# Antibody variants against HCH_00487

The target was the UPF0325 protein HCH_00487 from Hahella chejuensis.

Target sequence: MTDHLKHIGVADPQRIEKYTLRTEAENDILKIYYKKEKGDLFHRSLKVKFPRLQKQLLVDSGGAKRYENTSEIAPNLLHVLDELDKITSKETEQVDVKEKILKDLRHLERVVNNKIKEIERDLDKLSSR

Starting antibody Fv, numbered sequentially along each chain, with H: and L: marking heavy and light residues and target residues left unprefixed: VH: QVQLVQSGAEVKKPGSSVKVSCKASGYTFDDYVISWVRQAPGQGLEYLGYIELFDGSINYNDKFKGRVTITADKSTSTAYMELSSLRSEDTAVYYCARMDGDENFGFTVVWGQGTMVTVSS VL: DVVMTQSPLSLPVTLGQPASISCRSSQSLVDSYGQNDVYWFQQRPGQSPRRLIYKGSNRDSGVPDRFSGSGSGTDFTLKISRVEAEDVGVYYCMQATYDTLTFGQGTKLEIK

Here is the predicted structure of the unmutated complex.
């Protein structure tokens, strides 16, 4: 169920957390983010470039046939995206949002607690005269 | 070409705040991390924190906790770092840097040009 | 907290001679994948830092082969086999293993 991912260099698809996809000119750029391991500052990631297929599309079939150049997503990328979507389901996405919110709250809590301790020490000095 | 262009030098008084901007171009802003590192005159490099644009995650160096705020505006591809309660020790060149944890090359980085912040009375 | 200690802090070298910079970490820099998560940067006067070595011993693209990194665990070394005038600057080791970035103090390389 992960044959296309392994073909593009994903050795362990179970490590995948999220991905992004963007288009630049005639290429689609896939970036795969792996789960952070203990001690990692950043997610490890793999970046893969998929050239688009160039095709001609008939746009006027009346009297005089006329063609326009188009570009299409590579079929291999479509298979890779299918595999990625199964791994990175919406349930995982919701868990990531909750984790982010909790992390931000823990940071704020620490900042507030440190400031409270500073104020308490300053007040104790004033009370001691 | 990947570029990070920072706002200009600032002179600040102790107790005030400074906000440095970092405008990114030449890559997809949302796919990378923007980190902030500073260097006092004649001193080494010191990490302040980062924002991961992919999901908005933020990390701060505990040493600067409570004084550093990192934000970003995806619509303008611009990251910001604000340092409050400035002290003379905060006089430094402040760098933004695009960072990434590449599976093959490890920690990768592209630096901005730096912003000199001088704190003096 | 991880401490990265460089030596020497000042390194005057004669052109064409070798140079060696040591970096010692207070904790092992072997990451969860078994690799040395240490990096070497060069900062030329008036410039932003530039990565030279990644994952302990790998030369970055465009870095001359006279630069080499070695070591493991807690002890790492950057060597320049033959110092050239363009090598003047400050060299930093850095770690990214323990949920933060930590730089060494820097080693200022000068031509004497």
């Amino acid at each position: 169920m992960t044959d296309h991912l392994k073909h593009i260099g994903v050795a362990d698809p179970q490590r995948i957390e999220k991905y992004t996809l963007r288009t630049e000119a005639e290429n689609d750029i896939l970036k795969i983010y792996y789960k952070k391991e203990k001690g990692d500052l950043f997610h490890r990631s793999l970046k893969v470039k998929f050239p688009r297929l160039q095709k001609q599309l008939l746009v006027d079939s009346g009297g005089a046939k006329r063609y326009e150049n188009t570009s299409e997503i590579a079929p291999n990328l479509l298979h890779v995206l299918d595999e990625l979507d199964k791994i990175t389901s919406k349930e995982t996405e919701q868990v990531d949002v909750k984790e982010k919110i909790l992390k931000d709250l823990r940071h704020l809590e620490r900042v507030v607690n440190n400031k409270i301790k500073e104020i308490e020490r300053d007040l104790d000095k004033l009370s001691s005269r | 070409q990947v570029q990070l262009v920072q706002s200009g030098a600032e002179v600040k008084k102790p107790g005030s705040s400074v906000k440095v901007s970092c405008k990114a171009s030449g890559y997809t802003f949302d796919d990378y991390v923007i980190s902030w590192v500073r260097q006092a005159p004649g001193q080494g490099l010191e990490y302040l924190g980062y924002i991961e644009l992919f999901d908005g995650s933020i990390n701060y160096n505990d040493k600067f906790k409570g004084r550093v705020t990192i934000t970003a505006d995806k619509s303008t591809s611009t990251a910001y770092m604000e340092l409050s309660s400035l002290r003379s020790e905060d006089t430094a060149v402040y760098y933004c840097a695009r960072m990434d944890g590449d599976e093959n090359f490890g920690f990768t980085v592209v630096w901005g040009q730096g912003t000199m912040v001088t704190v003096s009375s | 907290d991880v401490v990265m200690t460089q030596s020497p802090l000042s390194l005057p070298v004669t052109l064409g001679q070798p140079a060696s910079i040591s970096c010692r970490s207070s904790q092992s820099l072997v990451d969860s994948y078994g690799q040395n998560d240490v990096y070497w940067f060069q900062q030329r006067p008036g410039q932003s830092p530039r990565r030279l070595i990644y994952k302990g011993s790998n030369r970055d693209s465009g870095v001359p082969d006279r630069f080499s990194g070695s070591g493991s665990g807690t002890d790492f070394t950057l060597k320049i086999s033959r110092v050239e005038a363009e090598d003047v600057g400050v060299y930093y080791c850095m770690q990214a293993t323990y949920d933060t970035l930590t730089f060494g103090q820097g080693t200022k390389l000068e031509i004497k």

Every structure and binding outcome here was predicted by computation, and none came from an experiment.

## CDR-H2

Let us begin with H:D55F. In the starting design, this aspartate made a backbone hydrogen bond with K100. The change was predicted to improve binding, and the variant became the parent, the design on which further changes were built and judged. The new phenylalanine lay against E17, K18, Y33 and H43. A ring can cover both aromatic neighbours and the carbon stems of charged side chains, which probably suited this patch better than a small acid did.

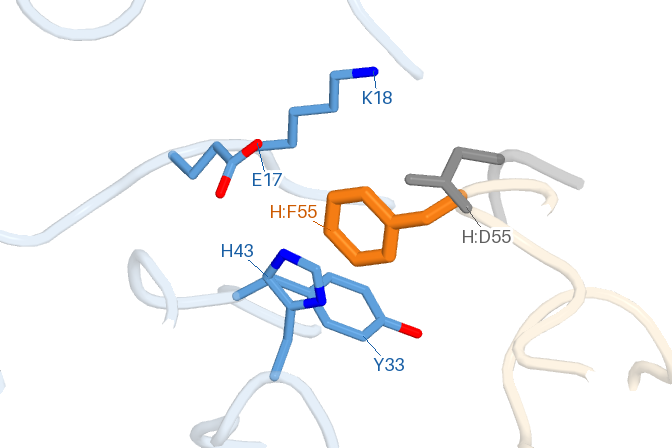
H:D55F beside E17, K18, Y33 and H43, with the old side chain gray, the new one orange and target residues blue. Here and below, any dashes link polar atoms that lie close in one sampled model; the discussion ignores those that don't recur across predictions.

The next variant combined H:E52S with H:F55E. The glutamate at H:52 had touched F42 and hydrogen-bonded to H43, while H:F55 covered the patch we just met. The pair scored below the parent. Serine made no lasting contact, and H:E55, despite a hydrogen bond to H43, put negative charge near E17. Lost packing and repulsion were plausible causes, though the two changes could not be separated.

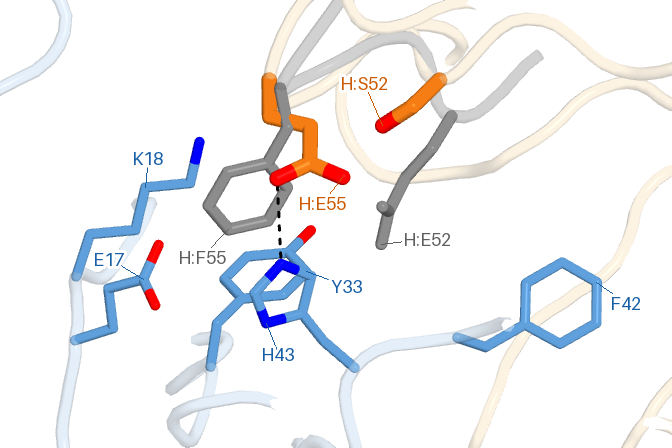
H:F55E and H:E52S among E17, K18, Y33, F42 and H43.

## The loops around G39 to S45

Now consider H:D102K with L:D99H, one in each CDR3. H:D102 had only grazed S45 and K47, whereas L:D99 rested on G39 and shared a backbone-to-backbone hydrogen bond with it. Together they were predicted to impair binding. The histidine lost that bond, and the lysine hardly reached the target. Loosening the hold on G39 may have hurt, as may placing a positive charge near K47.

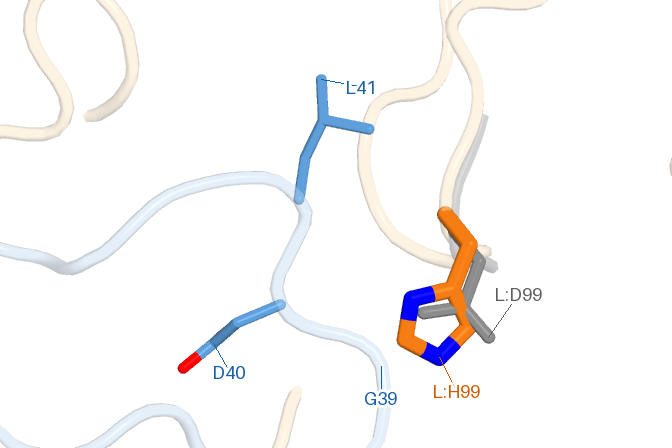
L:D99H near G39, D40 and L41, with the old binder laid onto the new pose.

Then came H:F54Y with H:G101W. H:F54 had packed against K18, T20 and Y33, and H:G101 had paired its backbone with that of S45. The variant scored about level with the parent, which stayed in place. Tyrosine kept the same partners, and tryptophan added contact with F42 and R44 while preserving the backbone bond. However, L:D31 and L:Y33 stopped packing against R44, so gains and losses may have cancelled.

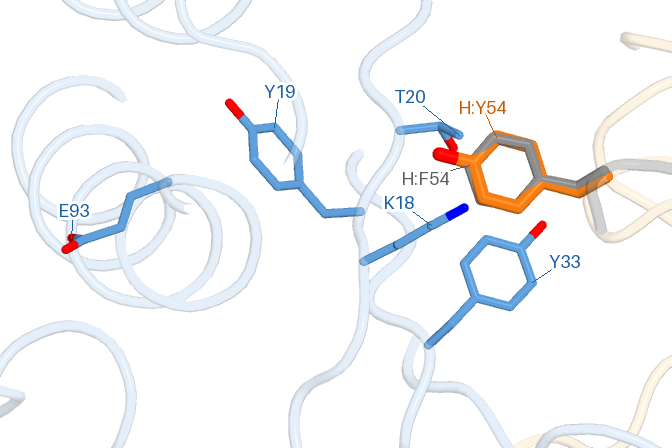
H:F54Y with K18, Y19, T20, Y33 and E93.

What about H:V33P on its own? This CDR-H1 valine had leaned on F42. Predicted binding was essentially unchanged, and the variant was set aside. Proline touched F42 as well, suggesting that either compact nonpolar side chain could fill the space.

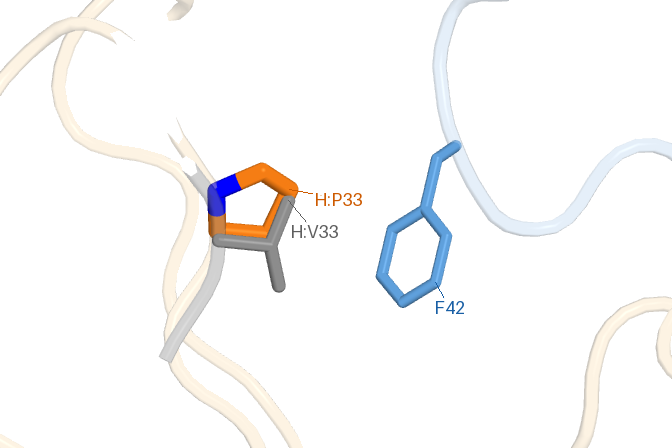
H:V33P next to F42.

Another variant joined H:G101L to L:D99N. The glycine had offered S45 only its backbone, and the aspartate had held G39. This one was superior by the score, and both changes were carried forward. Leucine kept the S45 bond and settled against D40, F42 and R44, while asparagine preserved the contacts with G39. Added packing and one less negative charge near D40 could each have helped, evidently enough to outweigh a lost salt bridge between L:D37 and R44.

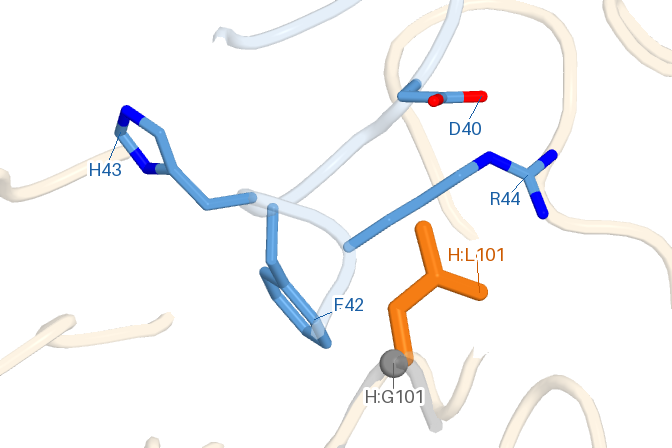
H:G101L amid D40, F42, H43 and R44.

On that parent, H:V33P returned alongside H:F107L. Both old side chains had been in contact with F42. The variant scored slightly above the parent and replaced it. Proline and leucine both still met F42, H:Y32 gained contact with K31, and H:E52 lost its hydrogen bonds to H43. A subtly better fit around F42 was possible, but the contacts gave no clear explanation, and neither change was tested alone on this parent.

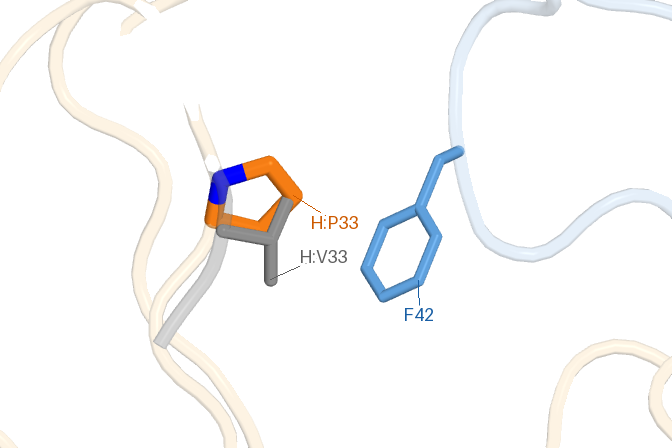
H:V33P and the target's F42.

## The edges of CDR-H3 and the light chain

Moving outward, we come to H:N104Q, at an asparagine that had just brushed L46. The score hardly moved, and the parent stood. Glutamine found no steady partner, as one might expect at a peripheral position. Next door, H:E103 lost its salt bridge to R15 and its contact with L46 but gained a hydrogen bond to Y34, so its side chain seemed to have alternatives.

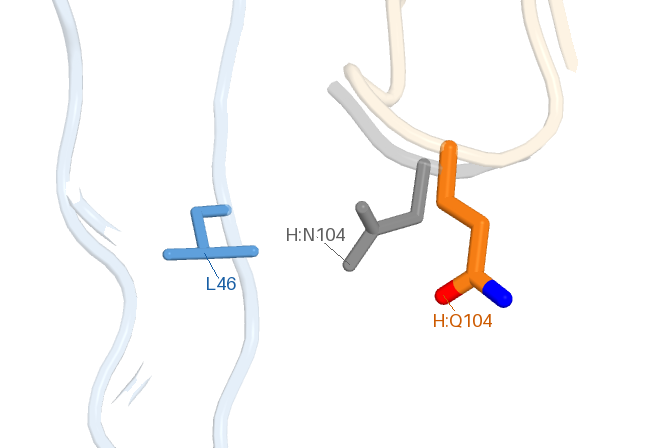
H:N104Q in the vicinity of L46.

In CDR-L3, L:T97Q replaced a threonine that had made glancing contact with G39 and D40. It was neither superior nor inferior by the score and was not kept. The longer glutamine also came within reach of R44, but all its contacts remained faint, probably too faint to matter.

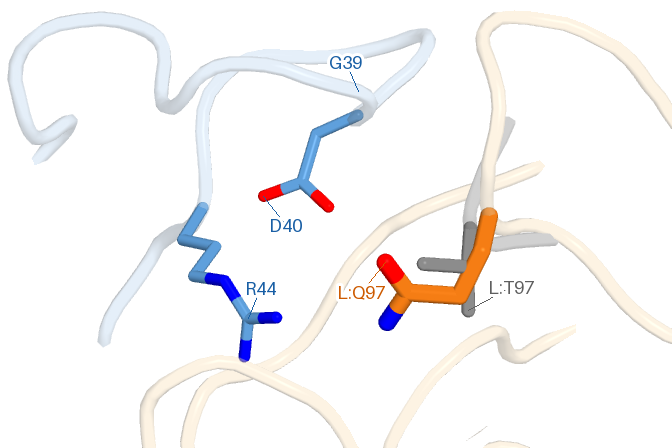
L:T97Q with G39, D40 and R44.

H:D102H was then paired with L:S32Y. The aspartate had sat at the fringe of S45 and K47, and the serine at the fringe of E37. Binding was predicted to stay much the same, so the parent remained. Histidine touched the target only lightly. The new tyrosine packed against E37, and its neighbour L:Y33 formed a hydrogen bond to that residue. Contacts with a loop glutamate may have gained little over its interactions with water.

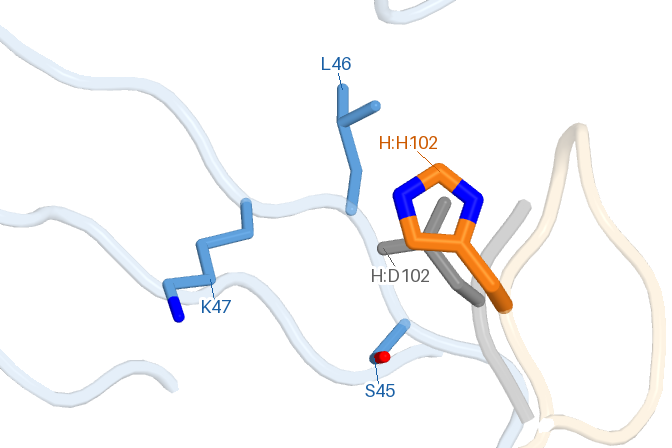
H:D102H alongside S45, L46 and K47.

Two light-chain changes followed, L:Q35D and L:Y98W. The glutamine had no stable contact with the target, and the tyrosine only skimmed G39 in this parent. The result was inferior by the score. Neither new residue engaged the target any further, but over in CDR-H1, H:T28 and H:D31 lost their hold on R22, and H:R98 ended up near that like charge. The binder may have shifted as a whole, although the local contacts did not show why.

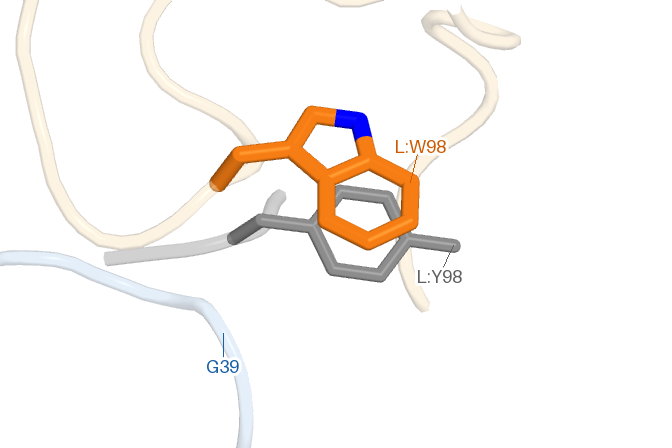
L:Y98W beside G39.

Next, take L:Y33D with L:T100F. L:Y33 had hydrogen-bonded to R15 and lain against both R15 and R44, while L:T100 scarcely met L41. This variant roughly tied with the parent and was not adopted. The aspartate formed a salt bridge with R44, and the phenylalanine stayed marginal. Beside two arginines, charge pairing may have compensated for the missing ring.

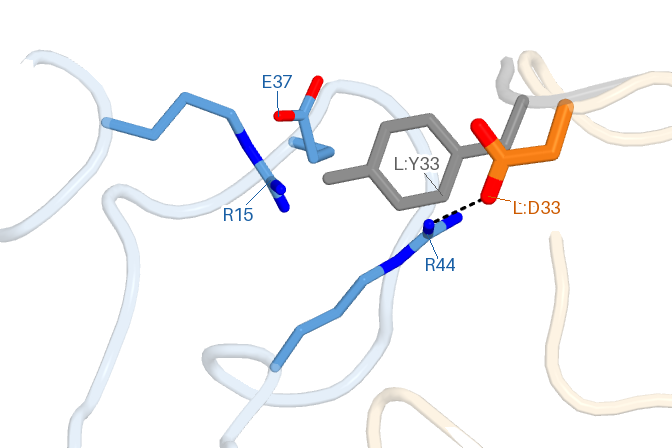
L:Y33D among R15, E37 and R44.

## The heavy chain along the target's strands

Back in CDR-H3, H:D100Y came with the light-chain change L:A96I. H:D100 had made a salt bridge with K31 and a hydrogen bond to S45, and the alanine had lightly touched G39, D40 and L41. The combination was predicted to impair binding. Tyrosine kept neither polar bond, and isoleucine added no firm contact. H:L101 also came away from D40 and F42, and L:L101 from L41. Losing a well-paired acid was a likely cost, though the added bulk at either site could have contributed.

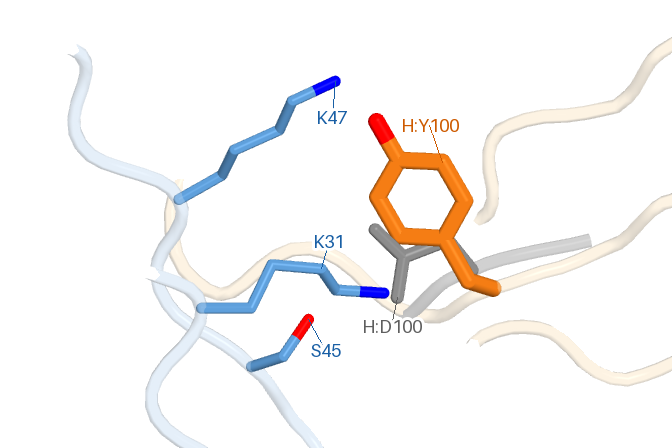
H:D100Y with K31, S45 and K47.

One residue along, H:D102H was tried alone, again replacing the aspartate that grazed S45 and K47. It scored on a par with the parent and was left out. Histidine made only passing contact with S45, L46 and K47. Unlike the aspartate at H:100, this one had no firm bond to lose, which probably explained the tolerance.

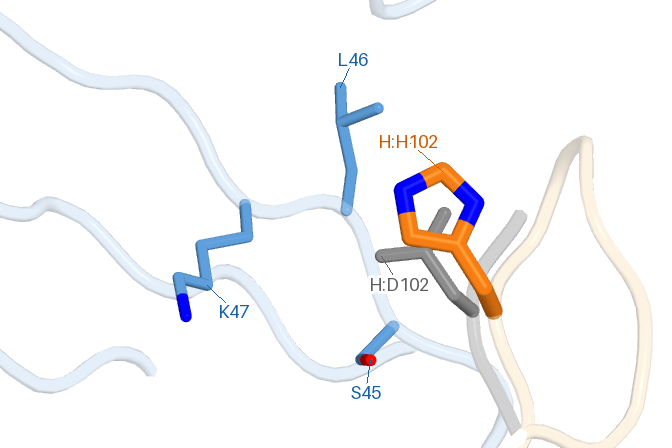
H:D102H near S45, L46 and K47.

H:E52D and H:L101F were tested together. By now H:E52 was only just in touch with H43, while H:L101 packed against D40, F42 and R44 and bonded to the backbone of S45. No real difference in binding was predicted, and the parent was retained. The shorter acid had no steady contact. Phenylalanine kept the backbone bond and covered F42, H43 and R44, apparently doing much the same job as leucine.

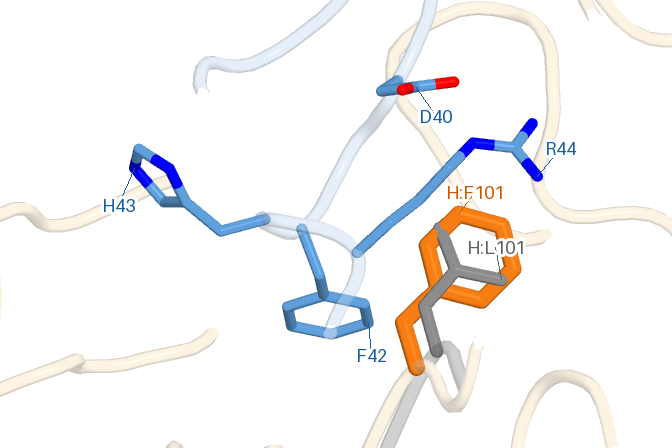
H:L101F amid D40, F42, H43 and R44.

Consider also H:F54L with L:T97L. The phenylalanine had rested on K18, T20 and Y33, and the threonine had brushed G39 and D40. By the score, the variant was comparable to the parent, and neither change was taken up. H:L54 met the same residues and added a backbone hydrogen bond with K18, while L:L97 remained peripheral. Together with the earlier tyrosine, this suggested that several sizeable, largely nonpolar side chains could serve at H:54.

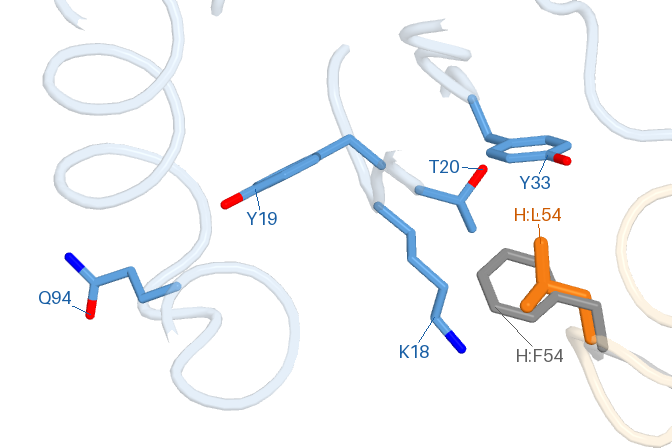
H:F54L with K18, Y19, T20, Y33 and Q94.

## The whole interface

The best design of the series carried H:V33P, H:D55F, H:G101L, H:F107L and L:D99N. It scored far above the start, and its interface was modelled with moderate confidence.

Its sequence was: VH: QVQLVQSGAEVKKPGSSVKVSCKASGYTFDDYPISWVRQAPGQGLEYLGYIELFFGSINYNDKFKGRVTITADKSTSTAYMELSSLRSEDTAVYYCARMDLDENFGLTVVWGQGTMVTVSS VL: DVVMTQSPLSLPVTLGQPASISCRSSQSLVDSYGQNDVYWFQQRPGQSPRRLIYKGSNRDSGVPDRFSGSGSGTDFTLKISRVEAEDVGVYYCMQATYNTLTFGQGTKLEIK

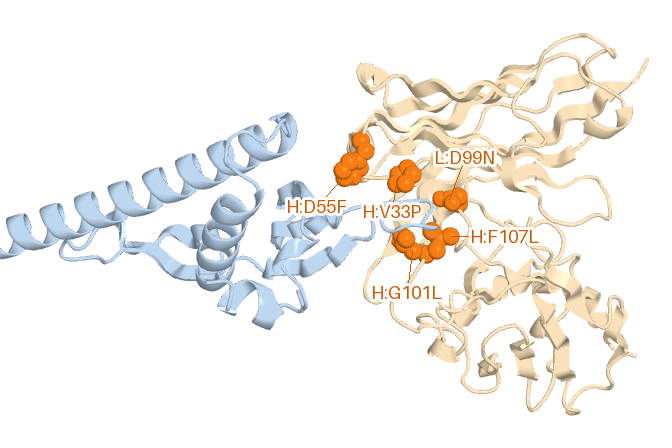
The whole final complex, with the target pale blue, the binder pale orange and side chains that differ from the start as orange spheres.

So what did this target want from a binder? The predictions favored nonpolar cover for the surface around K18 and Y33. Phenylalanine at H:55 had the clearest support, as the only change that helped when made alone, while H:54 appeared to accept phenylalanine, tyrosine or leucine. They also favored a hydrophobic cradle for the loop residues L41 and F42, built from H:P33, H:Y50, H:M99, H:L101, H:L107 and L:L101. At H:101, leucine and phenylalanine both seemed suitable, whereas the variant with tryptophan did no better than its glycine parent, though each came with a second change.

Around that core, the favored design kept backbone hydrogen bonds from H:101 and H:103 to S45, and from L:N99 to G39. Its acids met the target's basic residues: H:D31 with R22, H:D100 with K31, L:D31 with R44 and, less consistently, H:E103 with R15.

The predictions argued against an acid at H:55 near E17 and, on the evidence of paired changes, against giving up the H:D100 salt bridge or the G39 backbone bond. They also disfavored L:Q35D combined with L:Y98W. Larger side chains at H:102, H:104, L:32, L:97 and L:100 brought no evident benefit, so the computed preference was for close nonpolar packing at the centre, with the surrounding polar anchors intact.